# Substitutions in an antibody Fv against RsfS

The target was the ribosomal silencing factor RsfS: MDSRAKALLAARAADEKKAKDVVILDIQHLTPLCDYFVIASGNSGIQVRAIAEAVEGRLAEAGFSLDHREGKNDAGWMLLDYGDVVIHIFIEERRAFYDLERLWGDAKRIETGFA

The starting Fv, numbered sequentially along each chain: VH: QVQLVQSGAEVKKPGSSVKVSCKASGGTLDFVSVSWVRQAPGQGLEYLGEVLTVISKTNYNKKFKGRVTITADKSTSTAYMELSSLRSEDTAVYYCARPGGGPGGGGYFMGYWGQGTMVTVSS VL: DVVMTQSPLSLPVTLGQPASISCRSSQSLVDKNGNTLLNWFQQRPGQSPRRLIYKGSDRDSGVPDRFSGSGSGTDFTLKISRVEAEDVGVYYCMQFLQSTYTFGQGTKLEIK

Here is the predicted structure of the unmutated complex.
Amino acid sequence: MDSRAKALLAARAADEKKAKDVVILDIQHLTPLCDYFVIASGNSGIQVRAIAEAVEGRLAEAGFSLDHREGKNDAGWMLLDYGDVVIHIFIEERRAFYDLERLWGDAKRIETGFA
Amino acid sequence: QVQLVQSGAEVKKPGSSVKVSCKASGGTLDFVSVSWVRQAPGQGLEYLGEVLTVISKTNYNKKFKGRVTITADKSTSTAYMELSSLRSEDTAVYYCARPGGGPGGGGYFMGYWGQGTMVTVSS
Amino acid sequence: DVVMTQSPLSLPVTLGQPASISCRSSQSLVDKNGNTLLNWFQQRPGQSPRRLIYKGSDRDSGVPDRFSGSGSGTDFTLKISRVEAEDVGVYYCMQFLQSTYTFGQGTKLEIK
């Protein structure tokens, strides 16, 4: 099971739960600590949690173990850490504030195959 | 214009510990990897380890085997390196570094460096 | 660990003349995606290191074009086409393919 397949599965699960602007960043050439970031938006803190739960459920079905979760008390951001893949789910204003896509602007974007 | 600002010089006794801080000015340490490198007087550069701050995931040089602890504090956007059981051979300048300076404005390893923190270990 | 070997360790150069620094790794530094995971750093006397070259050959912003990196696999070269007084310092190659990152020993560049 490779990290790219894990990232694609997470992105698909987020998209199926109606996450917006789902992006996969390949950061393998930029740090050895993580292969991919998956970034998605929800329209509310409730939807952010629902997307995170859907992603976690789908990855658990595929046999991937969550290392840890953060942002439980933060209505605008959830993080799911799978070691080689880290999933970030934000409300849009929080996503724009942290701007991970700019911080990791030399990352390669991975095509997801969905709109 | 990211600048990494480290804590001040320290003088320590053998057997004690030192904790050096690193904080970004004009940028952030959140969501990036922060590396630590040292240089003994007249010697080359030596990697100690790093932390991916968002998840506190670490990697350590095996040479230091449990003596180095690297952490991040998200509430203050500050990274720390602690070296325990200090020996005279640990006398060095300690640097933090983070990715930056690539064509996309981000990502490339050790693009920004702190000013260095002199740690002197003597009896 | 990946061993990084630099040569020469001391490099006296006449102002305006070229300089060449070699770096060799104990294994290939090319990753799964074809990226070369080697950087070059300059450390001027009394200063922090400064990255000059990333990915083996790509010059950092603000680095003069007299600096160039080349090579692939296990053999890498940093060249300075015309040495200037400000180029005095120690130059390091560094690999970051494997998690215990390693530097070469350093090459001290001095003006004759």
């Amino acid at each position: 099971m490779d990290s790219r397949a894990k990232a694609l599965l997470a992105a698909r699960a987020a998209d199926e739960k109606k996450a917006k602007d789902v992006v996969i960043l390949d950061i393998q050439h930029l740090t050895p600590l993580c292969d991919y970031f998956v970034i998605a938006s929800g329209n509310s803190g409730i939807q952010v949690r629902a997307i995170a739960e859907a992603v976690e459920g789908r990855l658990a079905e595929a046999g991937f173990s969550l290392d840890h979760r953060e942002g439980k008390n933060d209505a605008g951001w959830m993080l799911l850490d799978y070691g080689d893949v880290v999933i970030h789910i934000f409300i849009e204003e929080r996503r724009a504030f942290y701007d991970l896509e700019r911080l990791w602007g030399d990352a390669k974007r991975i095509e997801t195959g969905f709109a | 214009q990211v600048q990494l600002v480290q804590s001040g010089a320290e003088v320590k006794k053998p057997g004690s510990s030192v904790k050096v801080s690193c904080k970004a000015s004009g940028g952030t340490l959140d969501f990036v990897s922060v590396s630590w490198v040292r240089q003994a007087p007249g010697q080359g550069l030596e990697y100690l380890g790093e932390v991916l701050t968002v998840i506190s995931k670490t990697n350590y040089n095996k040479k230091f085997k449990g003596r180095v602890t690297i952490t991040a504090d998200k509430s203050t956007s500050t990274a720390y390196m602690e070296l325990s059981s200090l020996r005279s051979e640990d006398t060095a300048v300690y640097y933090c570094a983070r990715p930056g300076g690539g064509p996309g404005g981000g990502g490339y390893f050790m693009g920004y460096w702190g000013q260095g923190t002199m740690v002197t270990v003597s009896s | 660990d990946v061993v990084m070997t630099q040569s020469p360790l001391s490099l006296p150069v006449t102002l305006g003349q070229p300089a060449s620094i070699s770096c060799r790794s104990s294994q290939s530094l090319v990753d799964k995606n074809g990226n070369t995971l080697l950087n070059w750093f300059q450390q001027r006397p009394g200063q922090s290191p400064r990255r000059l070259i990333y990915k083996g050959s790509d010059r950092d912003s603000g680095v003069p074009d007299r600096f160039s990196g080349s090579g692939s696999g296990t053999d890498f070269t940093l060249k300075i086409s015309r040495v200037e007084a400000e180029d005095v310092g120690v130059y390091y190659c560094m690999q970051f393919l494997q998690s215990t990152y390693t530097f070469g020993q350093g090459t001290k560049l001095e003006i004759k």

All structures and effects on binding described here were computed, not measured.

## 1. Heavy F31E

Heavy F31E, in CDR-H1, weakened the modelled interaction. The phenylalanine had packed against target W77, H88, Y98 and L100. Glutamate kept the backbone hydrogen bond to target W104 and the packing on Y98 and L100, and it hydrogen-bonded to H88, but it lost W77. A carboxylate was probably a poor exchange for a ring in this largely aromatic pocket, despite new contacts elsewhere. The starting design remained the baseline.

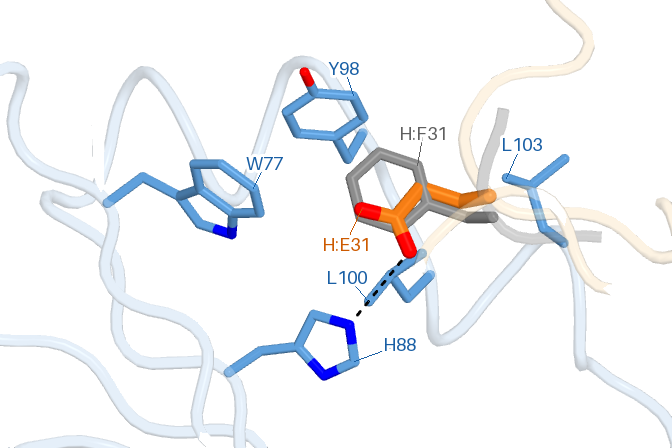
Heavy F31E, with the old side chain in gray, the new one in orange, and target W77, H88, Y98, L100 and L103 in blue. Dashes in these pictures mark polar contacts in a single prediction; a bond that most other predictions lack is treated as absent in the text.

## 2. Heavy S33A

Predicted binding was essentially unchanged by heavy S33A, and the baseline stood. This CDR-H1 serine had only grazed target T31 and L33, and alanine made similarly faint contact with T31 and W104. The hydroxyl apparently contributed little.

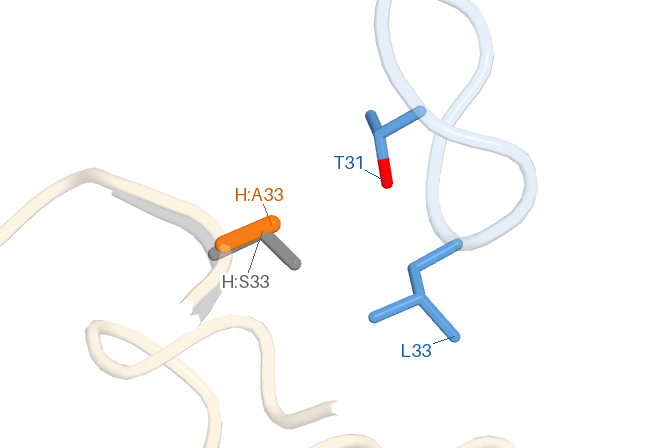
Heavy S33A beside target T31 and L33.

## 3. Heavy T28D/I55V/G107A

The mutant heavy T28D/I55V/G107A came out behind in the prediction and was dropped. In CDR-H1, aspartate gave up the threonine's packing on target L103 and merely brushed Y98. In CDR-H2, valine preserved the isoleucine's contacts with target L79, D81 and V86. In CDR-H3, alanine engaged more closely than glycine had, packing on target L103 and W104 and forming a backbone hydrogen bond with L103. Placing a charge beside a nonpolar patch may have been the cost, but no substitution was tested alone.

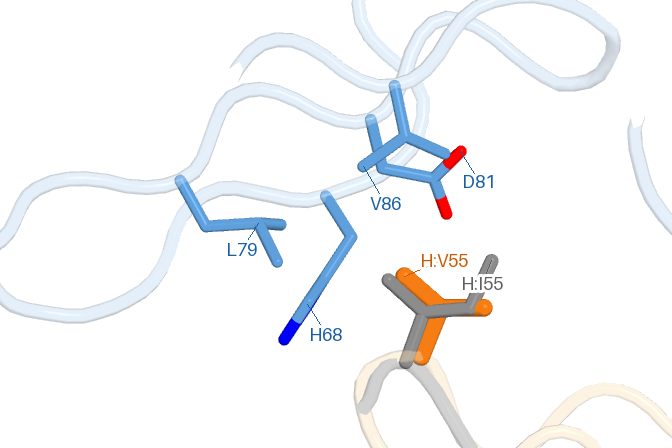
Heavy I55V with target H68, L79, D81 and V86.

## 4. Light F96Q

The calculation favored light F96Q, which became the new baseline. The CDR-L3 phenylalanine had made only glancing contact with target H29, and glutamine sat just as loosely by H29 and L30. The clearer changes were in the heavy chain: E50 gained a hydrogen bond to target T31, L52 packed on target W104 and N59 on target P32, while Y108 lost its packing on target H29 and L30. The benefit may therefore have been indirect, with neighbors settling differently once the ring was gone.

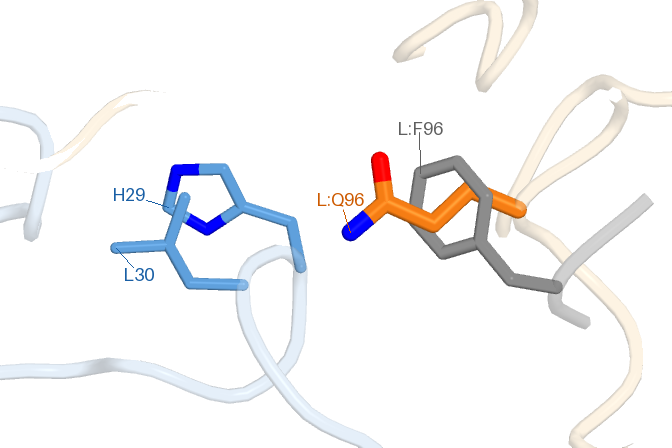
Light F96Q near target H29 and L30.

## 5. Light N35E

Light N35E made no appreciable difference to the prediction and was not kept. In the baseline, this CDR-L1 asparagine had no persistent contact with RsfS. Glutamate found none either, so the added charge seemingly lacked a partner.

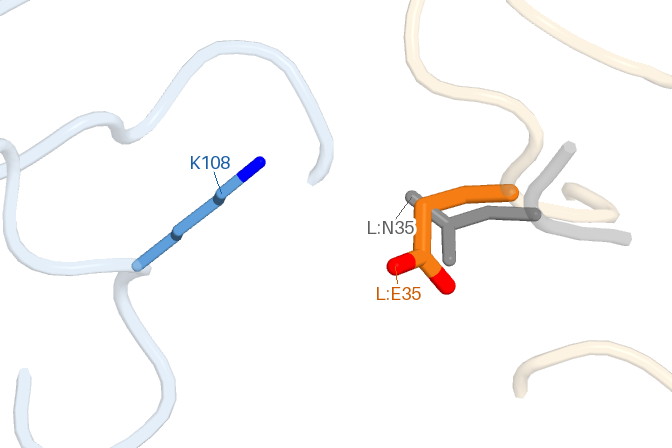
Light N35E shown with target K108.

## 6. Heavy E50V

Heavy E50V, in CDR-H2, brought a predicted loss, so the glutamate stayed. Valine still packed against target P32 and L33 but could not make the hydrogen bond to T31, and heavy N59 lost its packing on the same target loop. Heavy S33 picked up a bond to target T31, yet this and other new contacts did not compensate. The site seemed to call for the reach and polarity of glutamate as well as packing.

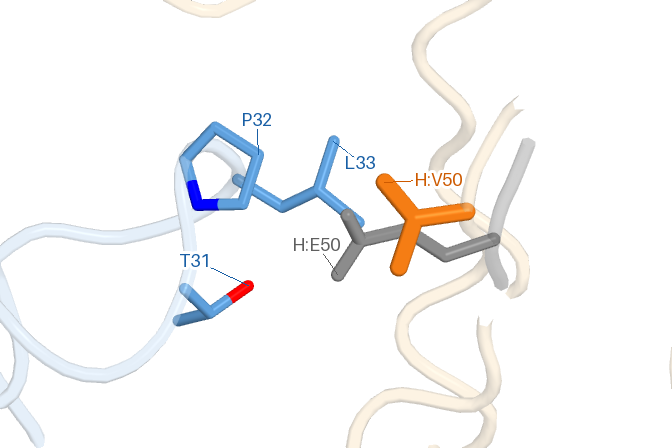
Heavy E50V against target T31, P32 and L33.

## 7. Light Y54F

With light Y54F, the modelled interaction stayed level and the baseline was retained. This framework tyrosine had only skimmed target D106, and phenylalanine had no lasting contact. So marginal a hydroxyl was apparently dispensable.

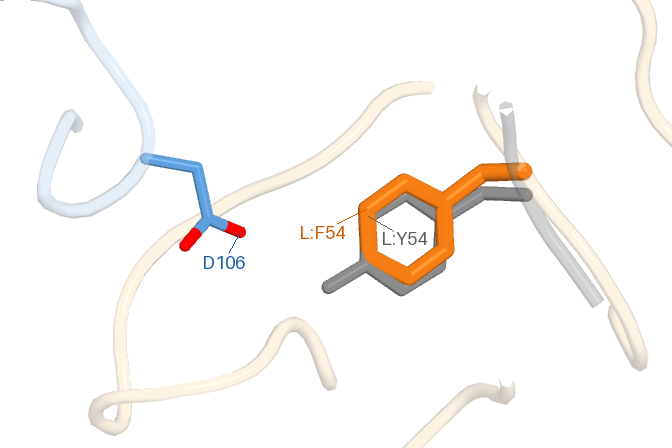
Light Y54F shown with target D106.

## 8. Heavy F31Q

Predicted binding was weaker with heavy F31Q, and the mutant was set aside. Glutamine retained the packing on target Y98 and L100 and the backbone hydrogen bond to W104, but lost the ring's contacts with W77, H88 and F90. Since a neutral polar residue had now fallen behind as well as a charged one, the missing aromatic surface was a likelier common cause than charge alone.

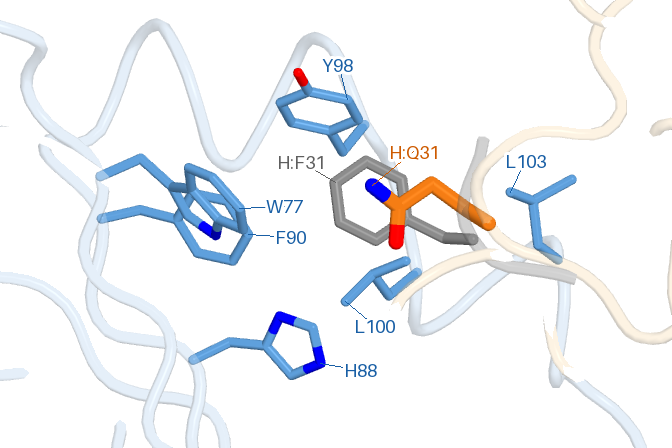
Heavy F31Q among target W77, H88, F90, Y98, L100 and L103.

## 9. Heavy N59W

Heavy N59W came out about even in the prediction and was not adopted. At this CDR-H2 position, tryptophan lay against target P32 and L33, just as asparagine had. Nearby contacts were reshuffled: heavy K57, for example, gained a salt bridge to target D67 but lost its packing on L33 and its hydrogen bond to the G83 backbone. Gains and losses may have cancelled.

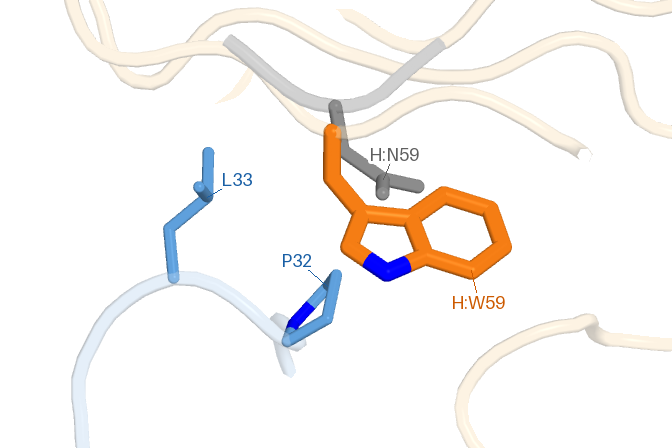
Heavy N59W beside target P32 and L33.

## 10. Light D31N

Light D31N was disfavored by the calculation, leaving the baseline in place. Both aspartate and asparagine at this CDR-L1 position made only faint contact with target H29, and nothing changed elsewhere. The negative charge may have mattered, but the contacts did not explain the result.

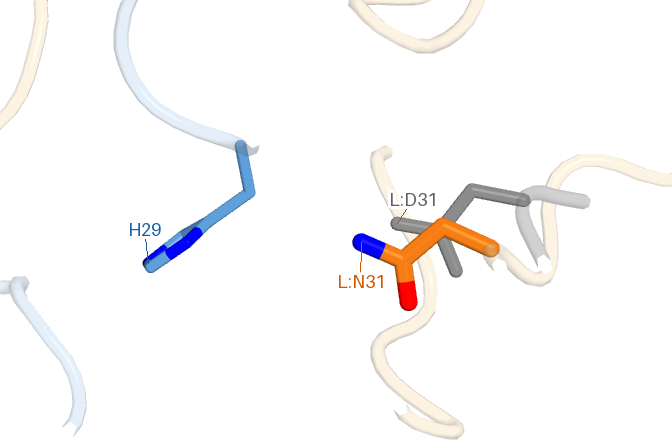
Light D31N near target H29.

## 11. Light L97I

The prediction was indifferent to light L97I, so leucine stayed. Neither isomer at this CDR-L3 position made sustained contact with RsfS, which would explain why moving a branch point had little effect.

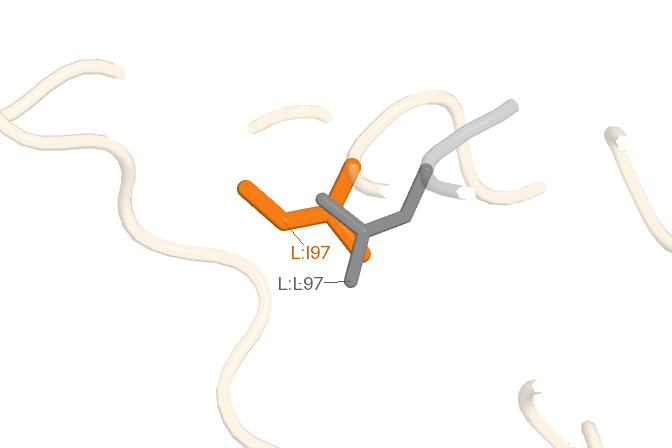
Light L97I, with no target residue close enough to be drawn.

## 12. Light N33D

The modelled interaction got stronger with light N33D, which was carried into the baseline. The CDR-L1 asparagine had scarcely reached target K108, whereas aspartate formed a salt bridge with it. The new carboxylate also lay close to target D26, but attraction to the lysine presumably outweighed that repulsion. Because the two side chains are nearly the same shape, charge was the likely source of the benefit. Elsewhere, heavy Y108 regained its packing on target L30 and heavy V54 lost its packing on target W77.

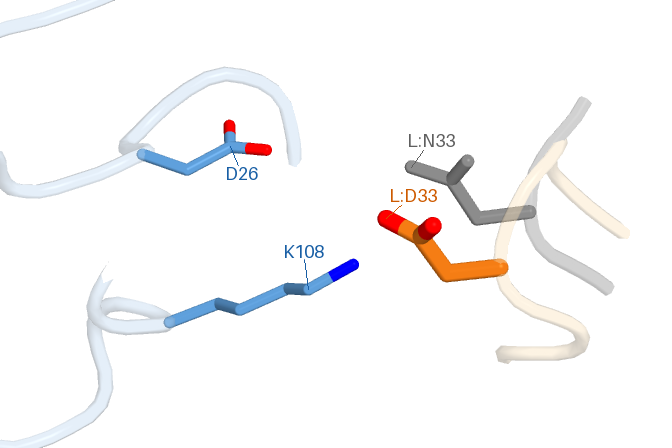
Light N33D with target D26 and K108.

## 13. Heavy S33V

Heavy S33V gave a predicted gain and joined the baseline. Serine had been only loosely in touch with target T31, L33 and W104, while valine packed against T31. Light K32 also gained a hydrogen bond to target Q28, and heavy E50 lost its packing on target P32. Alanine had made no difference here in an earlier background, which suggested that the advantage came from filling space with a branched nonpolar group rather than from removing the hydroxyl.

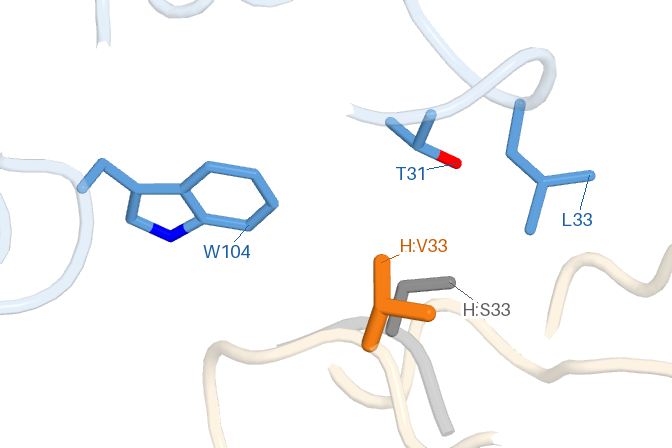
Heavy S33V beside target T31, L33 and W104.

## 14. Heavy I55H

Heavy I55H left predicted binding about where it was and was not retained. Isoleucine had rested on target L79, D81 and V86. Histidine kept D81 but otherwise turned to target L33 and G83, hydrogen-bonding to the L33 backbone. Heavy K57 lost its own hydrogen bond and packing with target L33, so the histidine seemed partly to take over a neighbor's contacts instead of adding to them.

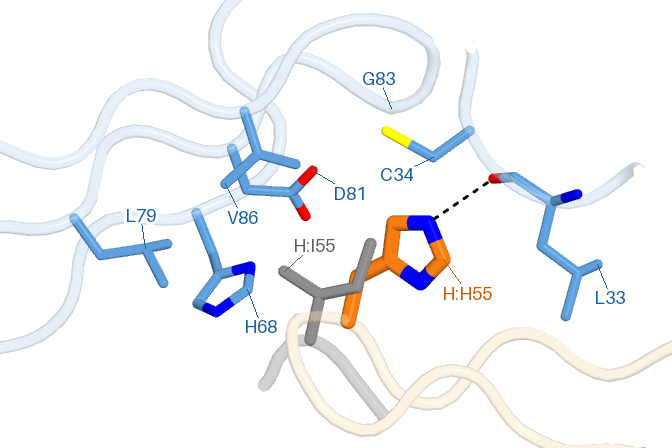
Heavy I55H with target L33, C34, H68, L79, D81, G83 and V86.

## 15. Heavy T53P/P99M/F109P

Heavy T53P/P99M/F109P came out ahead in the prediction and became the baseline. Heavy position 53, in CDR-H2, had no regular contact with RsfS before or after, and heavy position 109, in CDR-H3, remained at the fringe of target L30. The direct change was at heavy position 99, also in CDR-H3, where proline had made no stable contact and methionine packed against target L103 and W104.

The CDR-H3 backbone also gained hydrogen bonds, from heavy G102 to target R102 and from heavy G105 to target D106, while heavy L52 and I55 lost some packing. A flexible nonpolar side chain plausibly suited the leucine and tryptophan, and the proline changes may have reshaped the loops, but the credit could not be assigned to any one substitution.

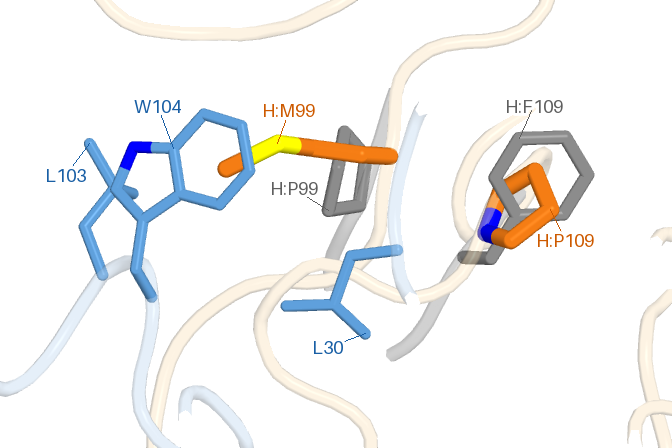
Heavy P99M/F109P with target L30, L103 and W104.

## 16. Heavy R98K

Neither a predicted gain nor a loss followed from heavy R98K, and arginine was kept. From the base of CDR-H3 it had just grazed target L103. Lysine preserved the charge and made no consistent contact, so there was probably little to lose.

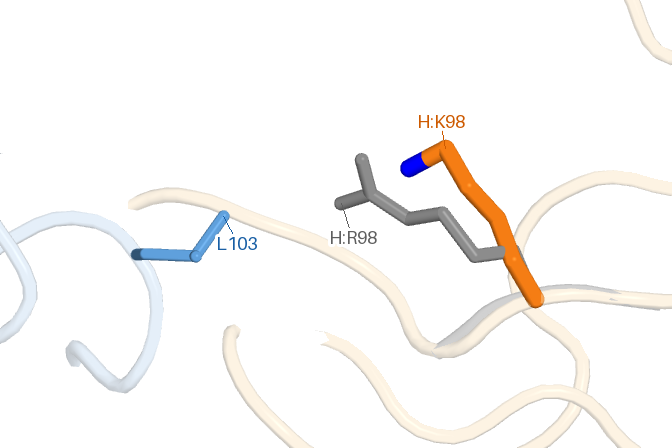
Heavy R98K shown with target L103.

## 17. Heavy K57Q

Heavy K57Q was roughly neutral in the calculation, and the baseline did not change. Lysine and glutamine at this CDR-H2 position both packed against target L33, and heavy L52 regained contact with that leucine. In this background, the positive charge appeared unnecessary.

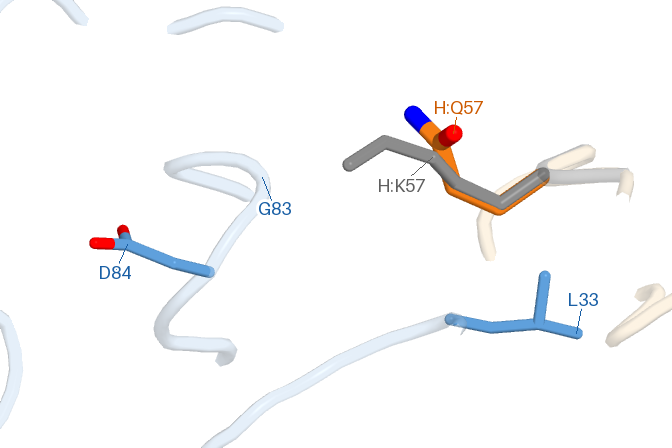
Heavy K57Q beside target L33, G83 and D84.

## The final design and what RsfS asks of a binder

The best design was the mutant from trial 15, carrying heavy S33V/T53P/P99M/F109P and light N33D/F96Q. Its predicted binding was far stronger than that of the starting Fv, and its interface was modelled with confidence.

Final sequence: VH: QVQLVQSGAEVKKPGSSVKVSCKASGGTLDFVVVSWVRQAPGQGLEYLGEVLPVISKTNYNKKFKGRVTITADKSTSTAYMELSSLRSEDTAVYYCARMGGGPGGGGYPMGYWGQGTMVTVSS VL: DVVMTQSPLSLPVTLGQPASISCRSSQSLVDKDGNTLLNWFQQRPGQSPRRLIYKGSDRDSGVPDRFSGSGSGTDFTLKISRVEAEDVGVYYCMQQLQSTYTFGQGTKLEIK

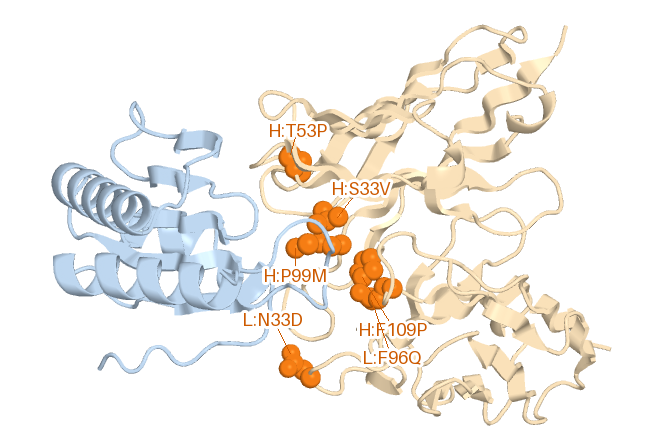
The whole final complex, with RsfS in pale blue, the Fv in pale orange and the side chains that differ from the start as orange spheres.

The predictions favored a nonpolar core supplied by the heavy chain. They preferred an aromatic ring at heavy 31, set among target W77, H88, Y98 and L100, and a small branched side chain at heavy 33, which finally packed on target T31, L33 and W104. Methionine at heavy 99 extended this core over target L103 and W104, although it was favored only as part of a combined mutant. Alongside, the glycine-rich CDR-H3 offered backbone hydrogen bonds to target R102, G105 and D106.

Around that core, the calculation favored specific polar residues: glutamate at heavy 50 to hydrogen-bond with target T31, aspartate at light 33 to pair with target K108, and glutamine at light 96, which in the final model bonded to the backbone of target H29. It also preferred aspartate to asparagine at light 31, for no visible reason.

The predictions argued against putting a polar side chain in place of heavy F31, putting valine in place of heavy E50, or making the combined heavy T28D/I55V/G107A substitution. Extra bulk that reached no new target residue, charge without a partner and conservative swaps at the margins brought no predicted benefit.